Side-chain replacements in a nanobody against an AtuA-like protein

The target was a bacterial AtuA-like ferredoxin-fold domain-containing protein. Its site combined helical residues, several of them charged, with an exposed loop.

Target sequence: MRITLMEIAHARSGDKGDASNIGLIAYTNSGYEVLKHCVSKEAVKEHFRLICSGEVERFEVPNLKALNFILHNSLGGGGSESVKTDAQGKTHGQGLLQMEIDLPDGISLSDLLPESRVR

Starting nanobody: QVQLQESGGGLVQPGGSLRLSCAASGFTFDTLFMSWVRQAPGEGREWVSSIRLSDGRTYYADSVKGRFTIARDNVKNTLYLLMDSLKSDDTAVYYCAKTLGIGKRLDYVKYWGQGTQVTVSS

The two are predicted to dock like this:
């Protein structure tokens, strides 16, 4: 089953210098395990290949069910912590949420979302 | 530290039965799947069975359906594979695994056990 990350996660983004910082946060422990497996730094680099010329780093933040990505050389210069948008006005966090993944067999969206959100 | 330790393998006659156990430590049985995967001599790994930890729903490869039963004990943090009507084709090393899914996608394995040998003599 192919889904967008928006269906199982939310995101926050900002910048520091010439890099973008994106937090990708699952709603559930099962969702976090799926994100850890499916959303590699290589996959994120490919997804952002047209705007990120530098390395992509990934860090695990288990207490928050989150992955933090740093996209080097993805911005036109250093501001403070301002949010940077692409040509269509989307933040890098919103851009990451459009990334598609294939769910492992036997998983449904209800496995990856809190019960209240499924209903 | 995460550890999966299988036991209960051995030599058995065709038509016989075995119960495999897999003791887990370093995590609890709470999310996604636990699975049994086997590897026959000279062959790749073959998915055997899975159990979904949220609701206990079970899944079996066609080659073992009706003969094998996967079960769990959340108090002991232990996975079981009850094997009946064993055939020579069931000879393999059997691995316990923590998996994100079911079926033939073995790249979705989070943790592998050490393996236990099952030999069905003809």
């Amino acid at each position: 089953m192919r889904i967008t990350l928006m269906e199982i996660a939310h995101a926050r983004s900002g910048d520091k210098g010439d890099a973008s910082n994106i937090g990708l946060i699952a709603y559930t422990n099962s969702g976090y395990e799926v994100l850890k497996h499916c959303v590699s730094k290589e996959a994120v680099k490919e997804h952002f290949r047209l705007i990120c010329s530098g390395e992509v780093e990934r860090f695990e933040v288990p207490n928050l069910k989150a992955l933090n990505f740093i996209l080097h050389n993805s911005l036109g210069g250093g501001g403070s912590e301002s949010v940077k948008t692409d040509a269509q006005g989307k933040t890098h966090g919103q851009g990451l949420l459009q990334m598609e993944i294939d769910l492992p067999d036997g998983i449904s969206l209800s496995d990856l979302l809190p019960e209240s959100r499924v209903r | 530290q995460v550890q999966l330790q299988e036991s209960g393998g051995g030599l058995v006659q065709p038509g016989g039965s075995l119960r495999l156990s897999c003791a887990a430590s370093g995590f609890t049985f709470d999310t996604l799947f636990m699975s049994w995967v086997r590897q026959a001599p000279g062959e790749g790994r073959e998915w055997v069975s899975s159990i979904r930890l949220s609701d206990g729903r079970t899944y079996y490869a066609d080659s073992v359906k009706g003969r094998f039963t996967i079960a769990r004990d959340n108090v002991k943090n232990t996975l079981y594979l009850l094997m009946d009507s064993l055939k020579s084709d069931d000879t393999a090393v059997y691995y316990c695994a923590k998996t994100l899914g079911i079926g033939k996608r073995l790249d979705y394995v989070k943790y592998w056990g050490q393996g236990t040998q099952v030999t069905v003599s003809s």

Residues are numbered sequentially along each chain, without an antibody scheme. The target's helices supplied N29, S30, E33, V34, K36, H37 and D111, and its loop supplied P104, D105, G106, I107 and S108. All structures and changes in binding were computed, and none was measured. Each candidate was made from, and compared with, the best design so far, called the incumbent.

The first candidate, I102M in the binder's CDR3, was a poorer predicted binder. Both residues made a backbone-to-backbone hydrogen bond with target D105 and lay against D105 and G106, so the contacts did not explain the loss.

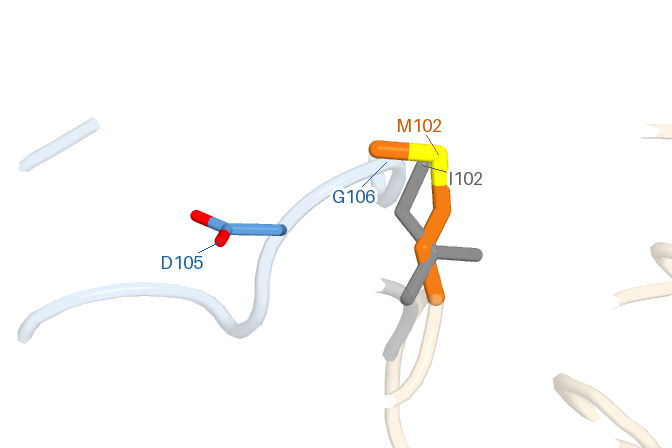
I102M beside target D105 and G106, with the old side chain gray, the new one orange and target residues blue. The close-ups each come from a single predicted structure, whose polar contacts are dashed; the text follows the consensus of the predictions, so the two can differ.

L32T in CDR1 made the modelled interaction much weaker. Leucine had nestled against target S30, E33 and I107, spanning helix and loop, while the threonine variant could not be placed reliably. A shorter, more polar side chain probably could not fill that space.

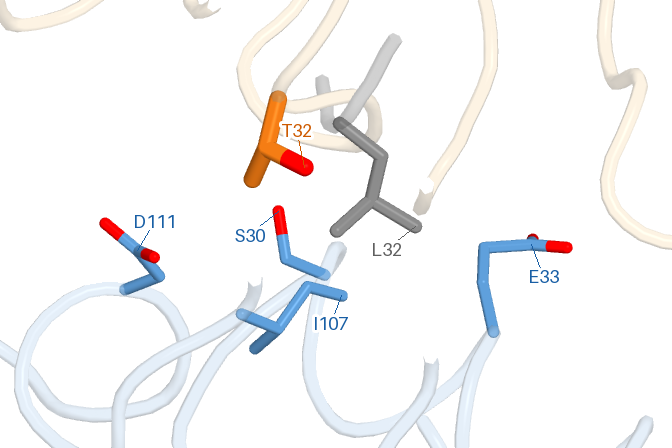
L32T with target S30, E33, I107 and D111.

Next door, F33L reduced predicted binding. The ring had covered target G106, whereas leucine leaned on I107. Glycine leaves its backbone exposed, and a flat aromatic face may have suited that surface better.

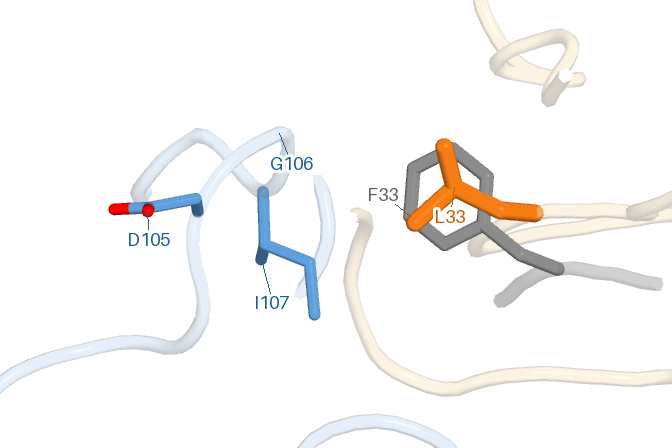
F33L with target D105, G106 and I107.

R52T in CDR2 was expected to hurt. Arginine had donated a hydrogen bond to the backbone of target G106, and threonine left the binding arrangement uncertain. It was probably too short to reach the loop.

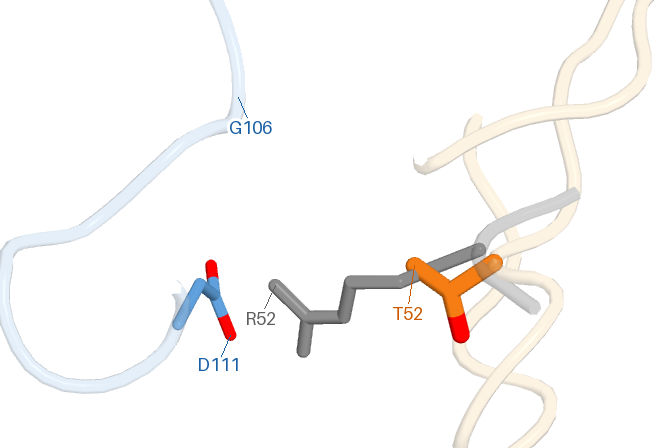
R52T with target G106 and D111.

Predicted affinity was lower with D107L in CDR3. Aspartate had only grazed target H37, yet the leucine variant had no dependable placement. So faint a contact did not account for the result.

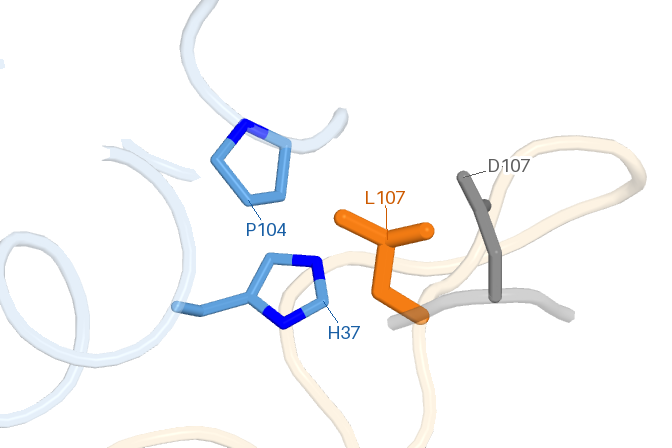
D107L laid onto the earlier design's pose, with target H37 and P104.

The replacement L32D sharply reduced predicted binding. Leucine's fit against target S30, E33 and I107 gave way to an uncertain arrangement. A negative charge near E33 may have hurt, but neutral threonine had also fared badly, suggesting lost hydrophobic bulk as the shared cause.

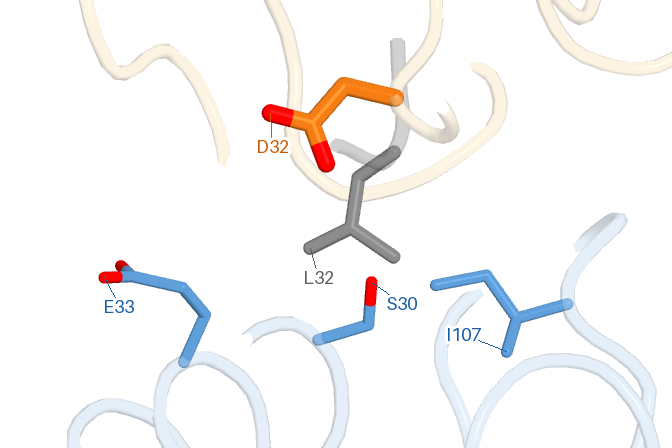
L32D with target S30, E33 and I107.

R52K improved predicted binding and became the incumbent. Lysine kept the hydrogen bond to the target's G106 backbone and added a salt bridge with D111. Unlike threonine, it retained length and positive charge, and the new ion pair plausibly supplied the gain.

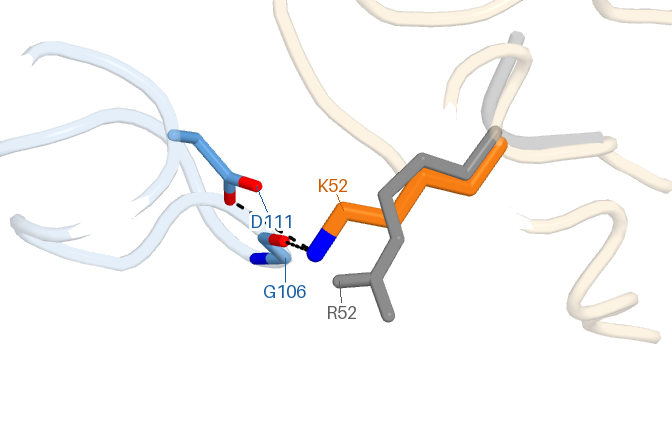
R52K with target G106 and D111.

With L100V in CDR3, the modelled interaction got stronger, and the replacement was carried forward. Valine touched target H37 and P104, as leucine had. Meanwhile, binder Y108 left H37 and gained a hydrogen bond to the target's D105 backbone. The smaller side chain may therefore have helped by letting a neighbor settle differently.

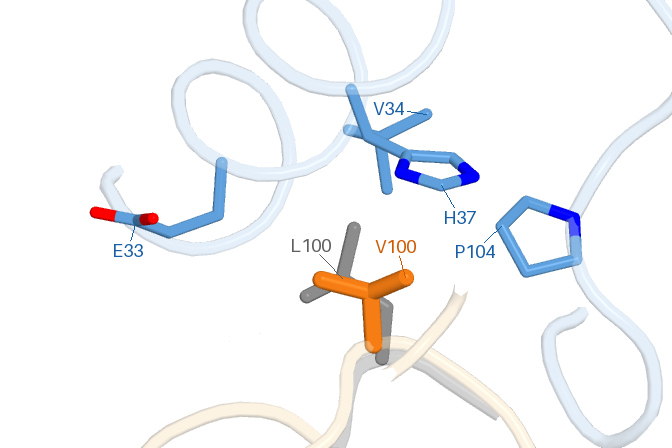
L100V with target E33, V34, H37 and P104.

T31N in CDR1 left predicted binding essentially unchanged and was not kept. In the incumbent, threonine rested on target N29, whereas asparagine used its backbone to hydrogen-bond with target S30. Binder F29 gained a backbone hydrogen bond to target N29, and binder D30 met N29 and S30, but binder L32 lost contact with target E33. These shifts may have cancelled out.

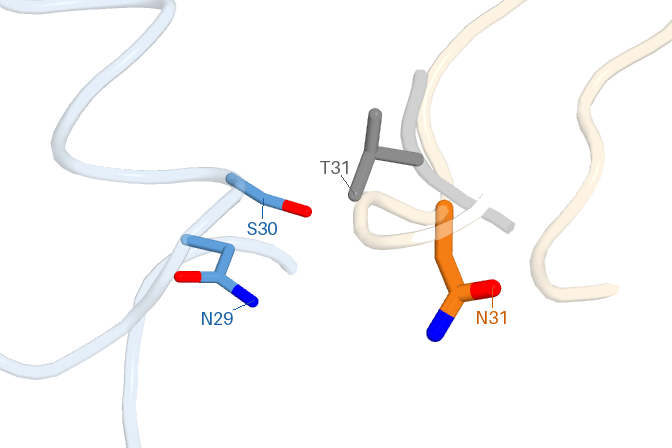
T31N with target N29 and S30.

Pairing T31N with Y59F in CDR2 gave about the same predicted affinity as the incumbent, which stayed. The CDR1 contacts rearranged as with T31N alone. Tyrosine had scarcely reached target G106, and phenylalanine found no consistent partner, suggesting that the hydroxyl mattered little here.

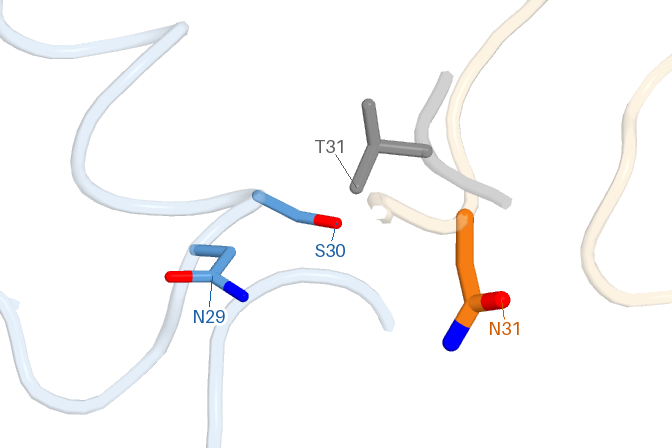
T31N from the paired replacement, with target N29 and S30.

The candidate carrying I102H and Y108K was a far poorer predicted binder. Isoleucine had contacted target D105 and G106, tyrosine had contacted P104 and D105, and both had hydrogen-bonded to the D105 backbone. The variant could not be positioned with confidence. Its grip on the loop was probably disrupted, though neither replacement could be blamed individually.

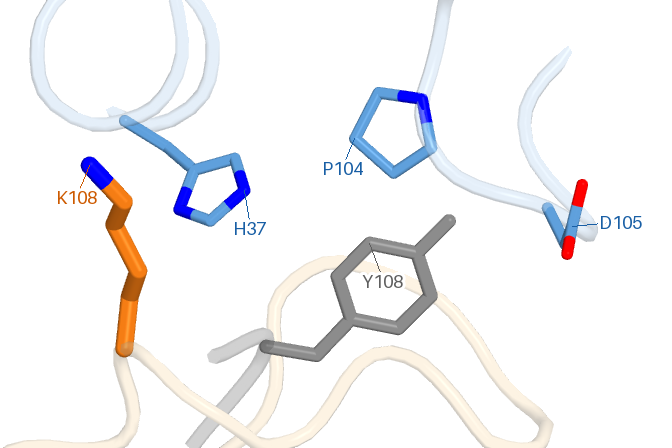
Y108K, with the variant laid onto the earlier design's pose beside target H37, P104 and D105.

Together, F33Q and K110E greatly weakened the modelled interaction. Phenylalanine had lain across target G106 and I107, while glutamine merely brushed the loop. The charge reversal in CDR3 traded a salt bridge with target E33 for one with K36, and a like-charge approach to K36 for one to E33. New bonds from binder T31 and K98 to target E33 did not compensate. Losing the ring plausibly contributed, as with F33L, but the two effects were not separated.

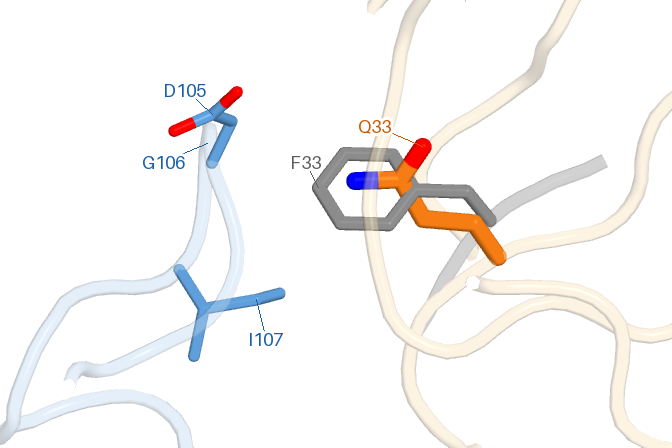
F33Q with target D105, G106 and I107.

D107Y gave much lower predicted affinity. In this incumbent, aspartate lay against target H37 and hydrogen-bonded to it through its own backbone, but tyrosine kept only the packing. Binder Y108 also lost its contact with target P104 and its bond to the D105 backbone, and binder K110 lost its salt bridge with target E33. As perhaps with leucine, a larger, uncharged residue seemed to unsettle CDR3.

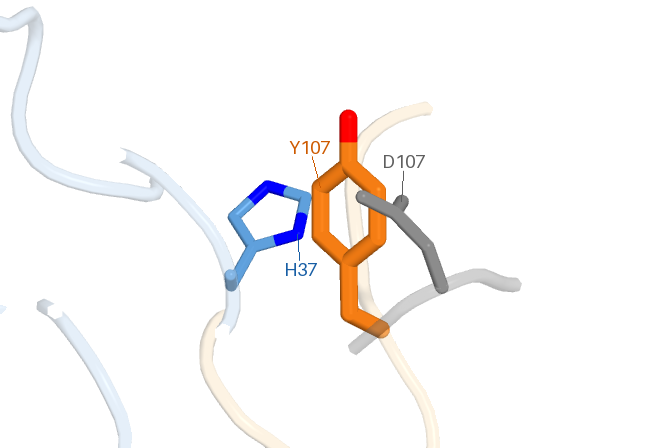
D107Y beside target H37, with the old binder laid onto the new pose.

Predicted binding was reduced by Y108E. Tyrosine had rested on target P104 and D105 and bonded to the D105 backbone. Glutamate met H37 instead, and binder D107 lost its hydrogen bond to that histidine. An acidic side chain was probably a poor substitute beside a proline and an aspartate.

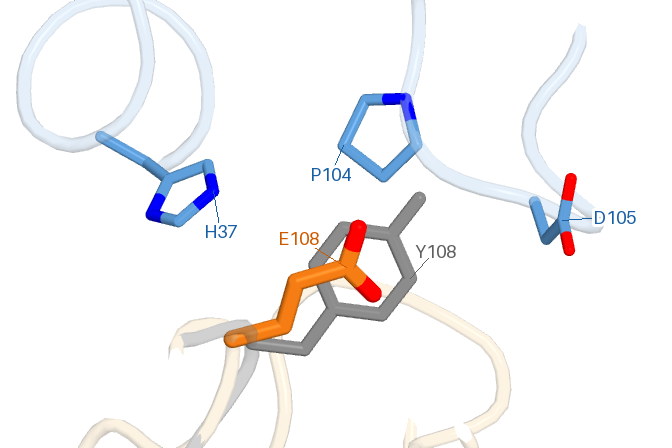
Y108E with target H37, P104 and D105.

K52R combined with Y59F produced a better predicted binder and a new incumbent. The restored arginine kept the bond to the target's G106 backbone, gave up lysine's salt bridge with D111 and lay against S108. Binder S54 gained a hydrogen bond to target D111, while binder D107 lost its bond to H37. Position 59 still only skimmed target G106. Neither replacement could take sole credit. Lysine had beaten arginine earlier and Y59F had added nothing alongside T31N, so their value apparently depended on the surrounding sequence.

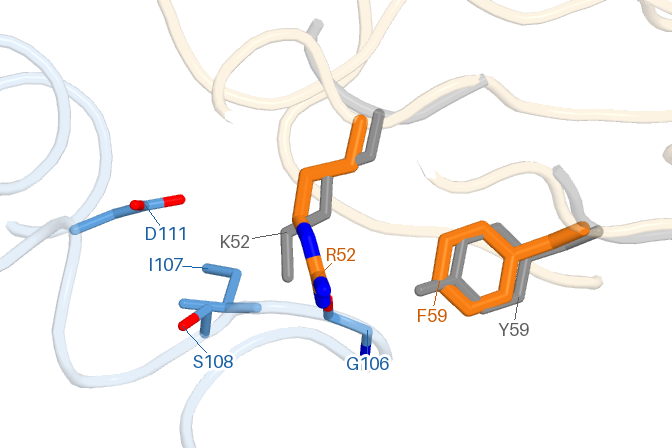
K52R and Y59F with target G106, I107, S108 and D111.

Y108F was expected to hurt badly. Tyrosine had hydrogen-bonded to both the backbone and side chain of target D105. Phenylalanine kept the P104 contact and added H37, but made neither bond. Farther away, binder T31 lost target N29 and S30, binder L32 lost target E33, and binder D30 pressed against that similarly charged glutamate. A salt bridge from binder R52 to target D111 did not offset this. The missing hydroxyl had probably helped orient the whole interface.

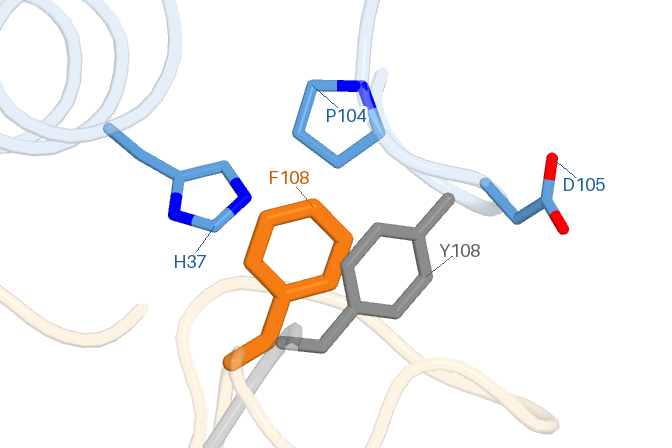
Y108F with target H37, P104 and D105.

The best design overall was the incumbent produced by K52R with Y59F, a far better predicted binder than the start. Because position 52 had returned to arginine, it differed from the start only by Y59F and L100V.

Final nanobody: QVQLQESGGGLVQPGGSLRLSCAASGFTFDTLFMSWVRQAPGEGREWVSSIRLSDGRTFYADSVKGRFTIARDNVKNTLYLLMDSLKSDDTAVYYCAKTVGIGKRLDYVKYWGQGTQVTVSS

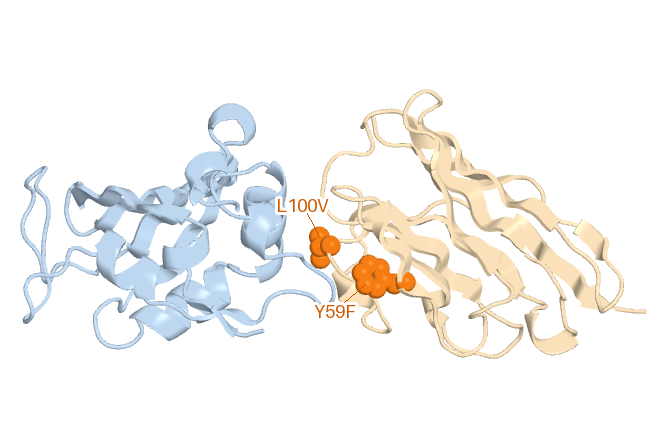
The final complex, with the target pale blue, the binder pale orange and side chains that differ from the start as orange spheres.

The predictions favored a binder that held the target's loop by its backbone while covering the adjacent helix. On the loop, this meant binder Y108 with its hydroxyl bonded to D105, isoleucine at 102, an aromatic ring at 33 over G106, and a long, positive donor at 52, with either K52 or S54 engaging target D111. Toward the helix, they favored hydrophobic leucine at binder position 32 and compact valine at 100. Binder K110 paired with target E33 and F59 sat at the margin, though neither was tested alone.

The predictions disfavored short polar residues at binder positions 32 and 52, bulky uncharged replacements for D107, and loss of the F33 ring or the Y108 hydroxyl. Extra contacts around binder position 31 brought no predicted benefit.